# A nanobody against an Amycolatopsis SAF domain-containing protein

The target is a SAF domain-containing protein from Amycolatopsis.

Target sequence: MAEVSVFAVYESSTGNVVGAVKAIGTPVPAAEALVGAALPVRLSLKSGEVVTLSLAGRELAVHEADDQPAVFVEPLAYGVTRVPGQPAKPALAKLAKLPAPKFDGAGLLVTVPDKTSEPLAVFALVSEGGDTLPLSGTIKEGNDSVSLPVTVSAGAHAVLTLVAGRAGRLDEVGK

Starting nanobody, numbered sequentially along the chain: QVQLQESGGGLVQPGGSLRLSCAASGTSDPLVSMGWYRQAPGKERELVASIRYGYFEEYAESVEGRFTISRDNVKNTLYLQMNSLKPEDTAMYYCRDLLTGSWGQGTQVTVSS

A model of the two together, with the target as the first chain:
Amino acid sequence: MAEVSVFAVYESSTGNVVGAVKAIGTPVPAAEALVGAALPVRLSLKSGEVVTLSLAGRELAVHEADDQPAVFVEPLAYGVTRVPGQPAKPALAKLAKLPAPKFDGAGLLVTVPDKTSEPLAVFALVSEGGDTLPLSGTIKEGNDSVSLPVTVSAGAHAVLTLVAGRAGRLDEVGK
Amino acid sequence: QVQLQESGGGLVQPGGSLRLSCAASGTSDPLVSMGWYRQAPGKERELVASIRYGYFEEYAESVEGRFTISRDNVKNTLYLQMNSLKPEDTAMYYCRDLLTGSWGQGTQVTVSS
């Protein structure tokens, strides 16, 4: 008898959910088998252009999500993270939002609301023409931001921003 | 760009212990998302242990209870403590920075009488 299970697909370095899938059968397949080689993320710009960002090359993982149907509607709002007051066991949770990123003189500025007490992994994808530019960095302990070095043309860009412990976001960002 | 160098492999008898180290250079950033992988001859590379976001540890079922991943962000070094080693743990062991995608060169572990 076929069994249906729901999984959140998350980006391993940050724990941020980037998608959700239903799987039929047992045993449950690995994340690679569920999502294939890449997971496109799409954004419609104000111009009407649809931009696709590729997570190709990122390690993806899965987490059971049978009791979290909202993960299908707004996957970026979720992450696999530590549960406060419990042993270091991962759990799927809805996370607090980030401020929107912006380009500054050094690159893509990624900000969290408060100075962090521990280092936070940051991963971003930035569209540039038909290309996806992957960026990574760390918000260091005691800081509330990091600028990820990048040079892009003037105009609108699709930006996926993932920060460990915060909801991911997908934005149109002007340069 | 992060450069990773493993050490601490070697020949050990079944039931013995080894501690692997992975030194990171080429960055002043802390090691926030790291993993150990292994590849036995004729097999695919597999995840052995990971430490993500500083608090999130995961282990392959075959090593749980025997291996412990840890890190020292002052030294920018990742560790894998391997206890109660078995012949099936024989493999090349690699560290990986999950955030950047960088791999180390590997260190050989051989468990044999």
């Amino acid at each position: 008898m076929a069994e249906v299970s729901v999984f959140a697909v998350y980006e391993s370095s940050t724990g941020n959910v980037v998608g959700a899938v239903k799987a039929i059968g047992t045993p449950v397949p690995a994340a690679e088998a569920l999502v294939g080689a890449a997971l496109p993320v799409r954004l419609s710009l104000k111009s009407g252009e649809v931009v696709t960002l590729s997570l190709a090359g990122r390690e993806l993982a899965v987490h059971e999500a049978d009791d979290q149907p909202a993960v299908f509607v707004e996957p970026l709002a979720y992450g696999v993270t530590r549960v406060p007051g419990q042993p270091a066991k991962p759990a799927l949770a809805k996370l607090a939002k980030l401020p929107a990123p912006k380009f500054d003189g050094a690159g893509l500025l990624v900000t969290v609301p408060d100075k962090t007490s521990e280092p936070l992994a940051v991963f971003a994808l930035v569209s540039e023409g038909g290309d996806t530019l992957p960026l990574s960095g760390t918000i260091k302990e005691g800081n509330d931001s990091v600028s990820l070095p990048v040079t892009v043309s003037a105009g609108a860009h699709a930006v996926l921003t993932l920060v460990a412990g915060r909801a991911g976001r997908l934005d149109e960002v002007g340069k | 760009q992060v450069q990773l160098q493993e050490s601490g492999g070697g020949l050990v008898q079944p039931g013995g212990s080894l501690r692997l180290s992975c030194a990171a250079s080429g960055t002043s950033d802390p090691l926030v998302s790291m993993g150990w992988y292994r590849q036995a001859p004729g097999k695919e590379r597999e995840l052995v242990a990971s430490i993500r976001y500083g608090y999130f540890e995961e282990y392959a079922e075959s090593v749980e209870g025997r291996f412990t991943i840890s890190r020292d962000n002052v030294k920018n070094t990742l560790y894998l403590q391997m206890n109660s080693l078995k012949p099936e743990d024989t493999a090349m062991y690699y560290c990986r920075d999950l955030l950047t995608g960088s791999w180390g060169q590997g260190t050989q572990v051989t468990v044999s009488s």

All structures here are predicted, and every outcome comes from comparing computed interfaces rather than from measurement.

## CDR3 and its partner loops

Trial 1 makes two CDR3 replacements, R96S and L98V, in the starting design, our initial template. In a phrase, predicted binding is far worse. In the template, R96 forms a salt bridge with target E59, while L98 rests on target S13 and makes a backbone hydrogen bond to target R58. The variant has no reliable docking position. Serine cannot supply the charge, a plausible cause, but either replacement could contribute.

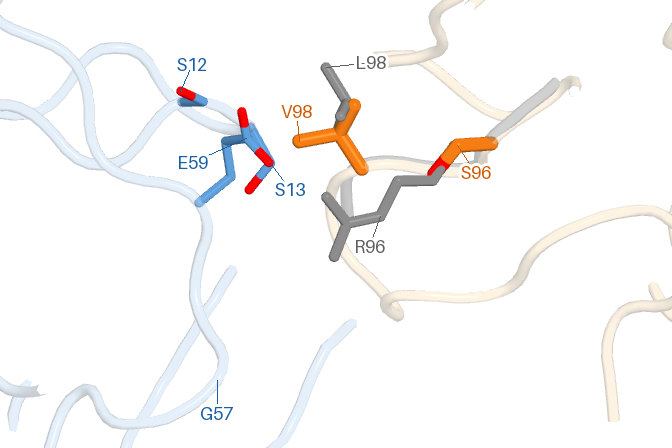
R96S and L98V laid onto the template's pose near target S13 and E59, with old side chains gray, new ones orange and target residues blue. These views use one predicted model apiece and draw its polar contacts as dashes; the text goes by what most predictions agree on, which may be fewer bonds.

Trial 2 moves to CDR1. Carrying S28D and P30R, the binder is predicted to bind less well than the template. S28 only grazes target K140, and aspartate finds no steady partner. P30 lies against target P119 and T138; arginine keeps the former and trades the latter for a salt bridge with target E141. An added charge pair evidently does not guarantee a gain.

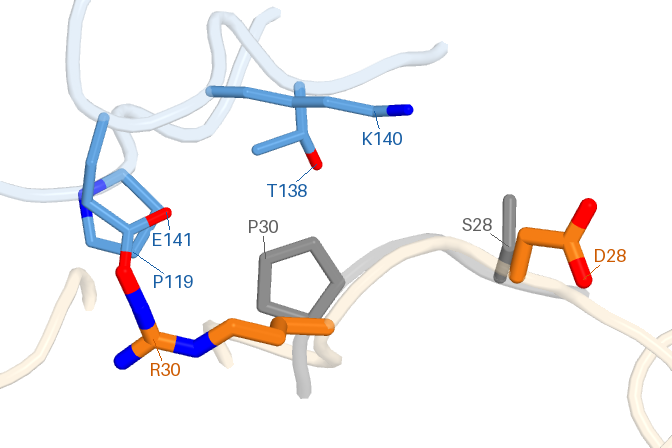
S28D and P30R with target P119, T138, K140 and E141.

In trial 3, introducing L99I into CDR3 sharply lowers predicted affinity. L99 packs against target S13, A121 and S136, and its backbone hydrogen-bonds to target R58. The variant cannot be placed with confidence. Isoleucine matches leucine in size but branches closer to the backbone, so shape probably matters here.

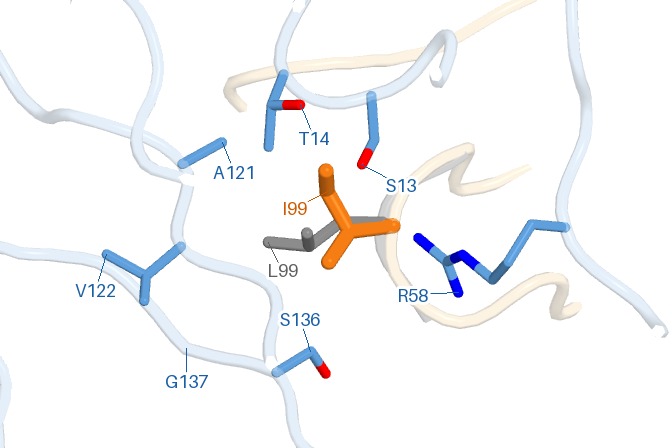
L99I laid onto the template's pose, with target S13, R58, A121 and S136.

Under trial 4's R52M in CDR2 and L99V in CDR3, modelled affinity goes down. Binder position 52 shifts from target S12 to T14 and G15. V99 makes backbone hydrogen bonds to target R58 and S136 and touches target G137, but loses leucine's packing. Elsewhere, binder E58 gains a hydrogen bond to target Y10, and binder D29 leaves target T138. Valine may be too short, though its effect is not isolated.

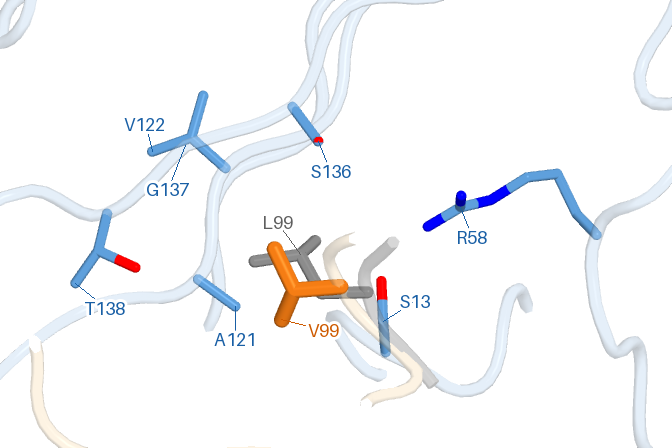
L99V with target S13, R58, A121, S136 and G137.

With trial 5's S33Y in CDR1 and R52K in CDR2, computed binding comes out far weaker than for the template. S33 sits against target S13 and hydrogen-bonds to its backbone, while R52 touches target S12. No dependable arrangement emerges for the variant. A tyrosine ring may crowd a spot that suits serine, but lysine could share the blame.

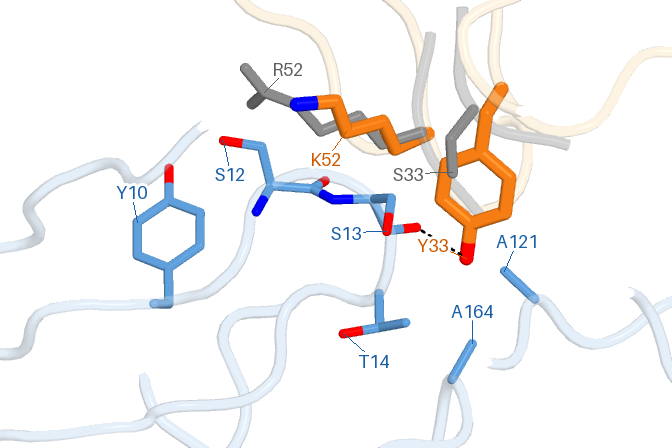
S33Y and R52K with target Y10, S12, S13 and T14.

Trial 6 combines L98I and G101E in CDR3. Judged against the template, this variant's predicted hold is firmer. I98 still touches target S13 but lacks leucine's backbone hydrogen bond to target R58. Where G101 has no steady partner, glutamate lies against that arginine and forms a salt bridge with it. This new interaction may explain the gain, although the replacements are not separated. Both enter the template.

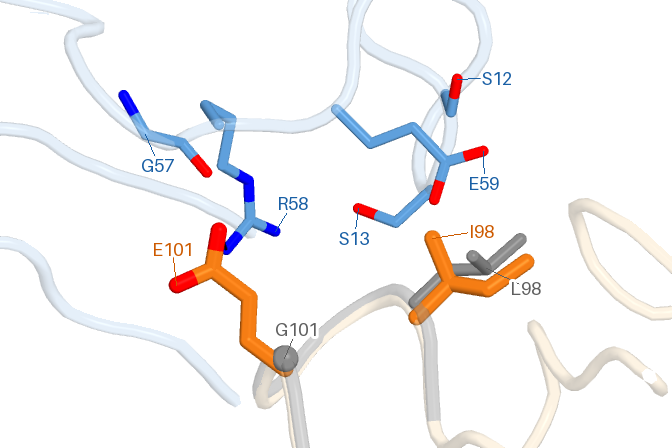
L98I and G101E with target S13, R58 and E59.

## Around target R82 and R58

Trial 7 pairs D29Y in CDR1 with Y55D in CDR2. Summed up briefly, the prediction is much worse. In the template, D29 rests on target T138, and Y55 hydrogen-bonds to target T81 while leaning on target R82. The variant yields no trustworthy complex, so contacts cannot tell us which replacement is responsible.

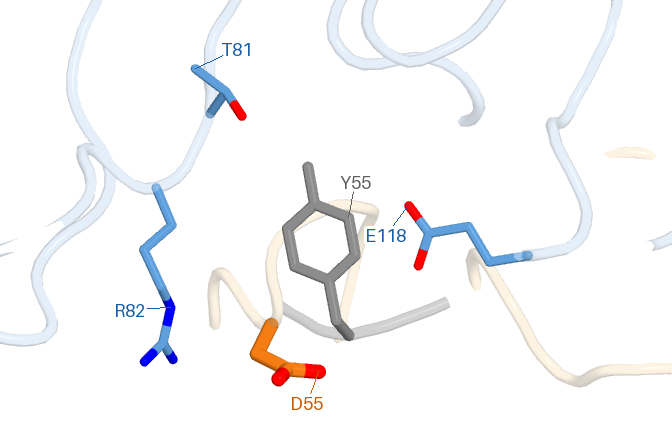
Y55D with target T81, R82 and E118.

Carrying trial 8's L99A and E101S in CDR3, the binder is severely impaired in predicted binding. Alanine is probably too small to reproduce leucine's packing against target S13, A121 and S136, and serine cannot form glutamate's salt bridge with target R58. This remains inference, since the variant's placement is uncertain.

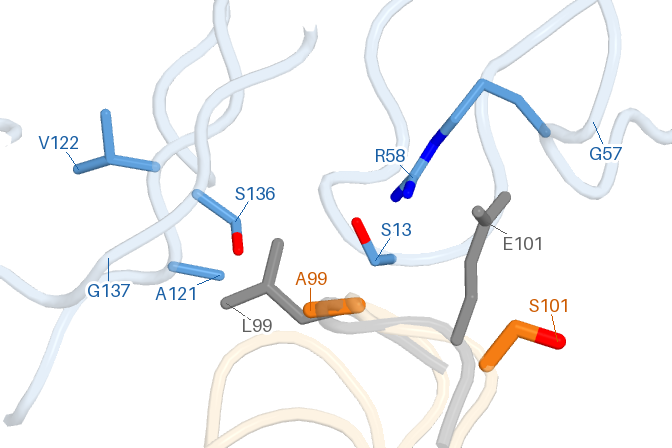
L99A and E101S with target S13, R58, A121 and S136.

In trial 9, introducing F56L into CDR2 and E101Q into CDR3 raises predicted affinity. F56 touches target P90, whereas the more flexible leucine also reaches target T81 and R82. Q101 gives up the salt bridge but stays against target R58, hydrogen-bonding to the backbone of target G57 and E59. Binder E58 gains contact with target P90, while binder D29 and R52 leave target T138 and Y10, respectively. Either broader packing or the new hydrogen bonds could outweigh these losses. Both replacements join the template.

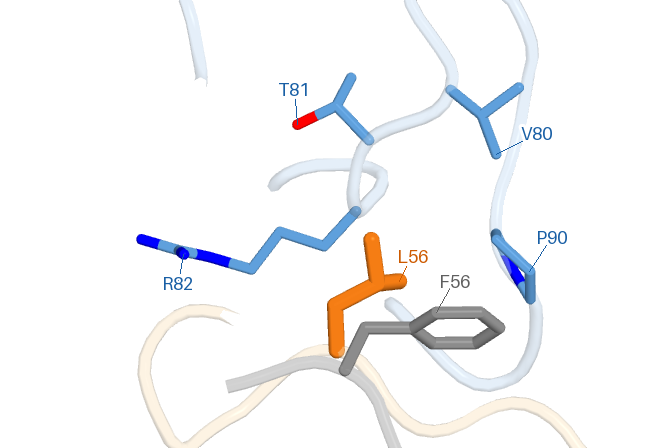
F56L with target V80, T81, R82 and P90.

Under trial 10's Y53L in CDR2 and L99Q in CDR3, expected affinity drops steeply. Y53 only brushes target E118, P119 and A164; leucine meets target T14 instead. Q99 keeps contact with target S13, A121 and R58, but exchanges packing against target S136 for a hydrogen bond to the backbone of target G137. Binder E58 also leaves target P90. Burying a polar amide in leucine's place may be costly, though Y53L could matter too.

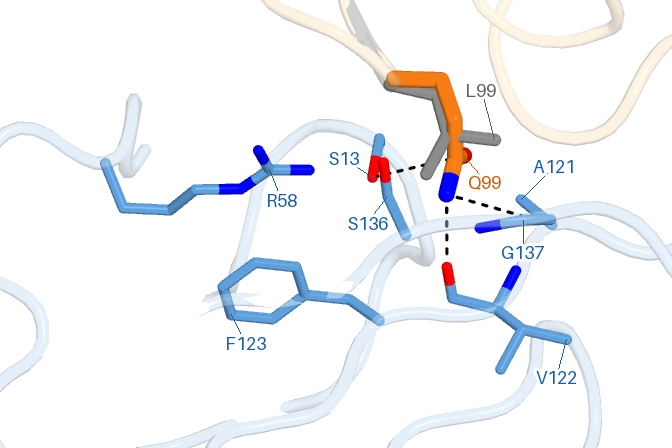
L99Q with target S13, A121, S136 and G137.

With Y55D alone in trial 11, modelled binding comes out stronger, and the template takes on this replacement. By now Y55 merely skims target R82, and aspartate makes no lasting contact. The benefit may be indirect: binder Y53 gains packing against target L120 and G165, and binder D29 returns to target T138. This casts suspicion on D29Y in trial 7, although the template has since changed.

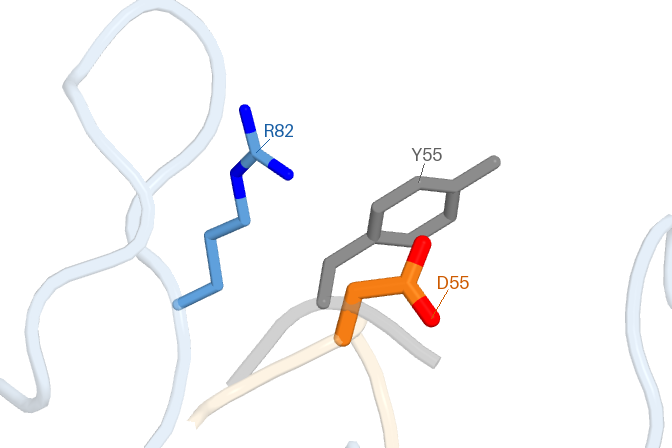
Y55D with target R82.

## CDR2 between target P90 and A164

Trial 12 makes L56I. Against the template, its predicted grip is about the same, and leucine stays. Isoleucine retains target T81, R82 and P90 but misses target K89, and binder G54 loses its backbone hydrogen bond to target E118. Unlike position 99, this site appears to tolerate either branching pattern.

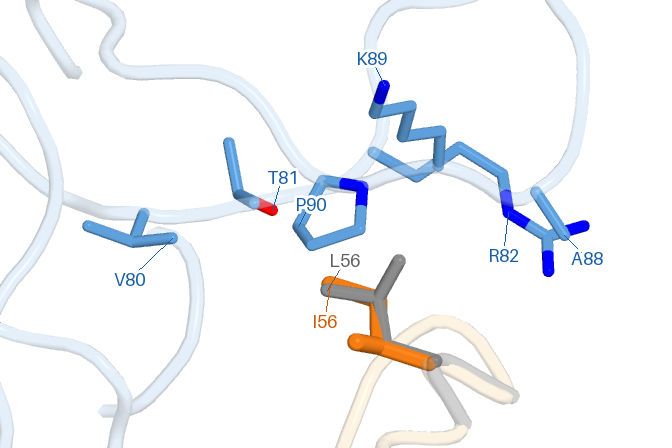
L56I with target T81, R82, K89 and P90.

Trial 13 makes Y53I. In a word, the prediction is worse. Y53 now lies against target E118, L120, A164 and G165. Isoleucine loses the last of these, and binder L56 parts from target R82. The broad ring may both cover this patch and help position the loop.

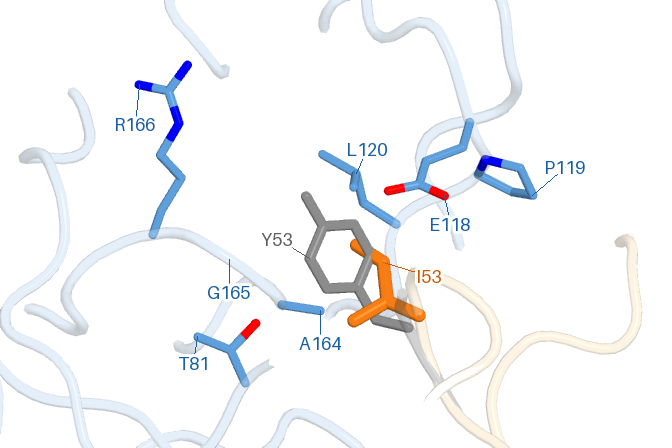
Y53I with target E118, L120, A164 and G165.

Carrying trial 14's D29S and L56F, the binder is expected to bind far less well than the template. D29 packs against target T138 and forms a salt bridge with target K140; serine scarcely reaches either. Phenylalanine keeps target R82 and P90 but loses T81 and K89. Binder Y37 also stops packing against target E59, and binder R52 loses its hydrogen bond to the backbone of target V80. Both replacements plausibly contribute.

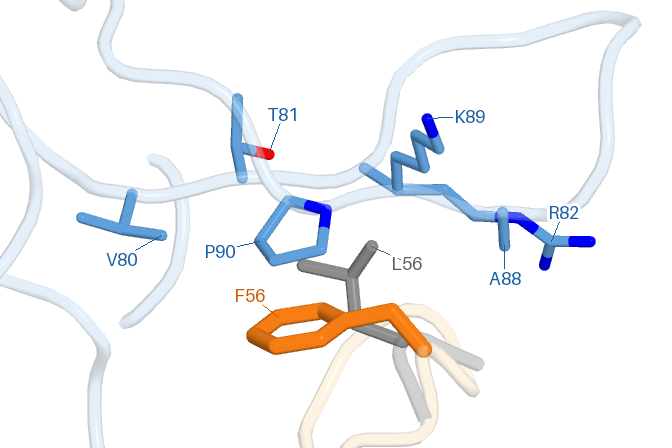
L56F with target T81, R82, K89 and P90.

In trial 15, introducing Y53A and L56E greatly lowers computed affinity. Alanine hardly meets the patch that tyrosine covers. E56 contacts and hydrogen-bonds to target T81 and R82, the latter through the arginine's backbone, but abandons target K89 and P90. Binder R52 gains target S13 and G15, binder E64 forms a salt bridge with target K89, and binder D29 leaves target T138. The additions apparently cannot repay the lost packing.

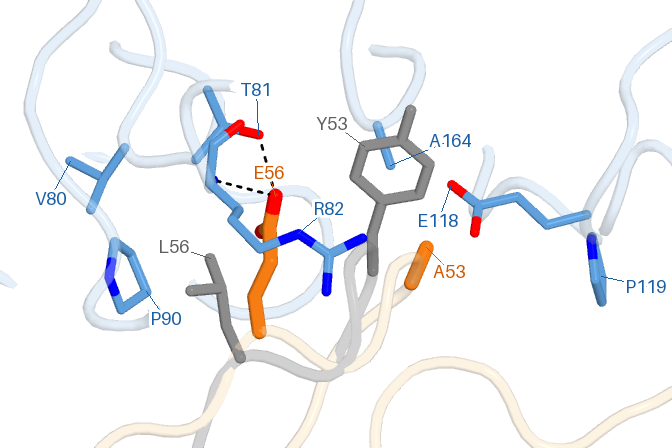
Y53A and L56E with target T81, R82, P90, E118 and A164.

## CDR3 beside target E59

Under trial 16's R96H and I98M, predicted affinity holds roughly steady, and the template is unchanged. Histidine replaces the salt bridge to target E59 with a hydrogen bond, and binder Y37 loses its packing there. Methionine keeps isoleucine's contacts with target S12 and S13 and adds a backbone hydrogen bond to target R58. The replacements may each be tolerated, or their effects may cancel.

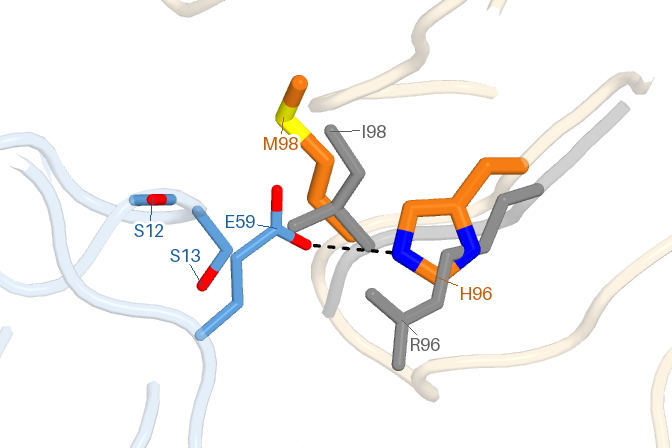
R96H and I98M with target S12, S13 and E59.

## The whole interface

The best design carries Y55D, F56L, L98I and G101Q. Its interface is confidently modelled, and its predicted binding is far better than the starting design's.

Final sequence: QVQLQESGGGLVQPGGSLRLSCAASGTSDPLVSMGWYRQAPGKERELVASIRYGDLEEYAESVEGRFTISRDNVKNTLYLQMNSLKPEDTAMYYCRDILTQSWGQGTQVTVSS

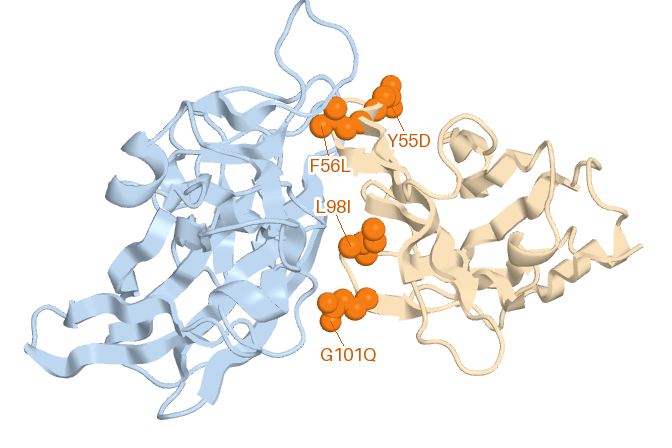
The final complex, with the target pale blue, the binder pale orange and side chains that differ from the start as orange spheres.

In CDR3, the predictions favor leucine at 99 against target S13, A121 and S136. Every variant altering it fares worse, though only L99I is tested alone. They also favor a partner for target E59 at 96, a hydrophobic side chain at 98, and a long polar one at 101 beside target R58.

In CDR2, they favor tyrosine at 53, leucine or isoleucine at 56, and aspartate over tyrosine at 55. In CDR1, they support keeping D29 beside target K140, P30 and V32 against target P119, and a small serine at 33, though none is tested separately. Above all, they argue against trading well-fitted packing for extra polar contacts.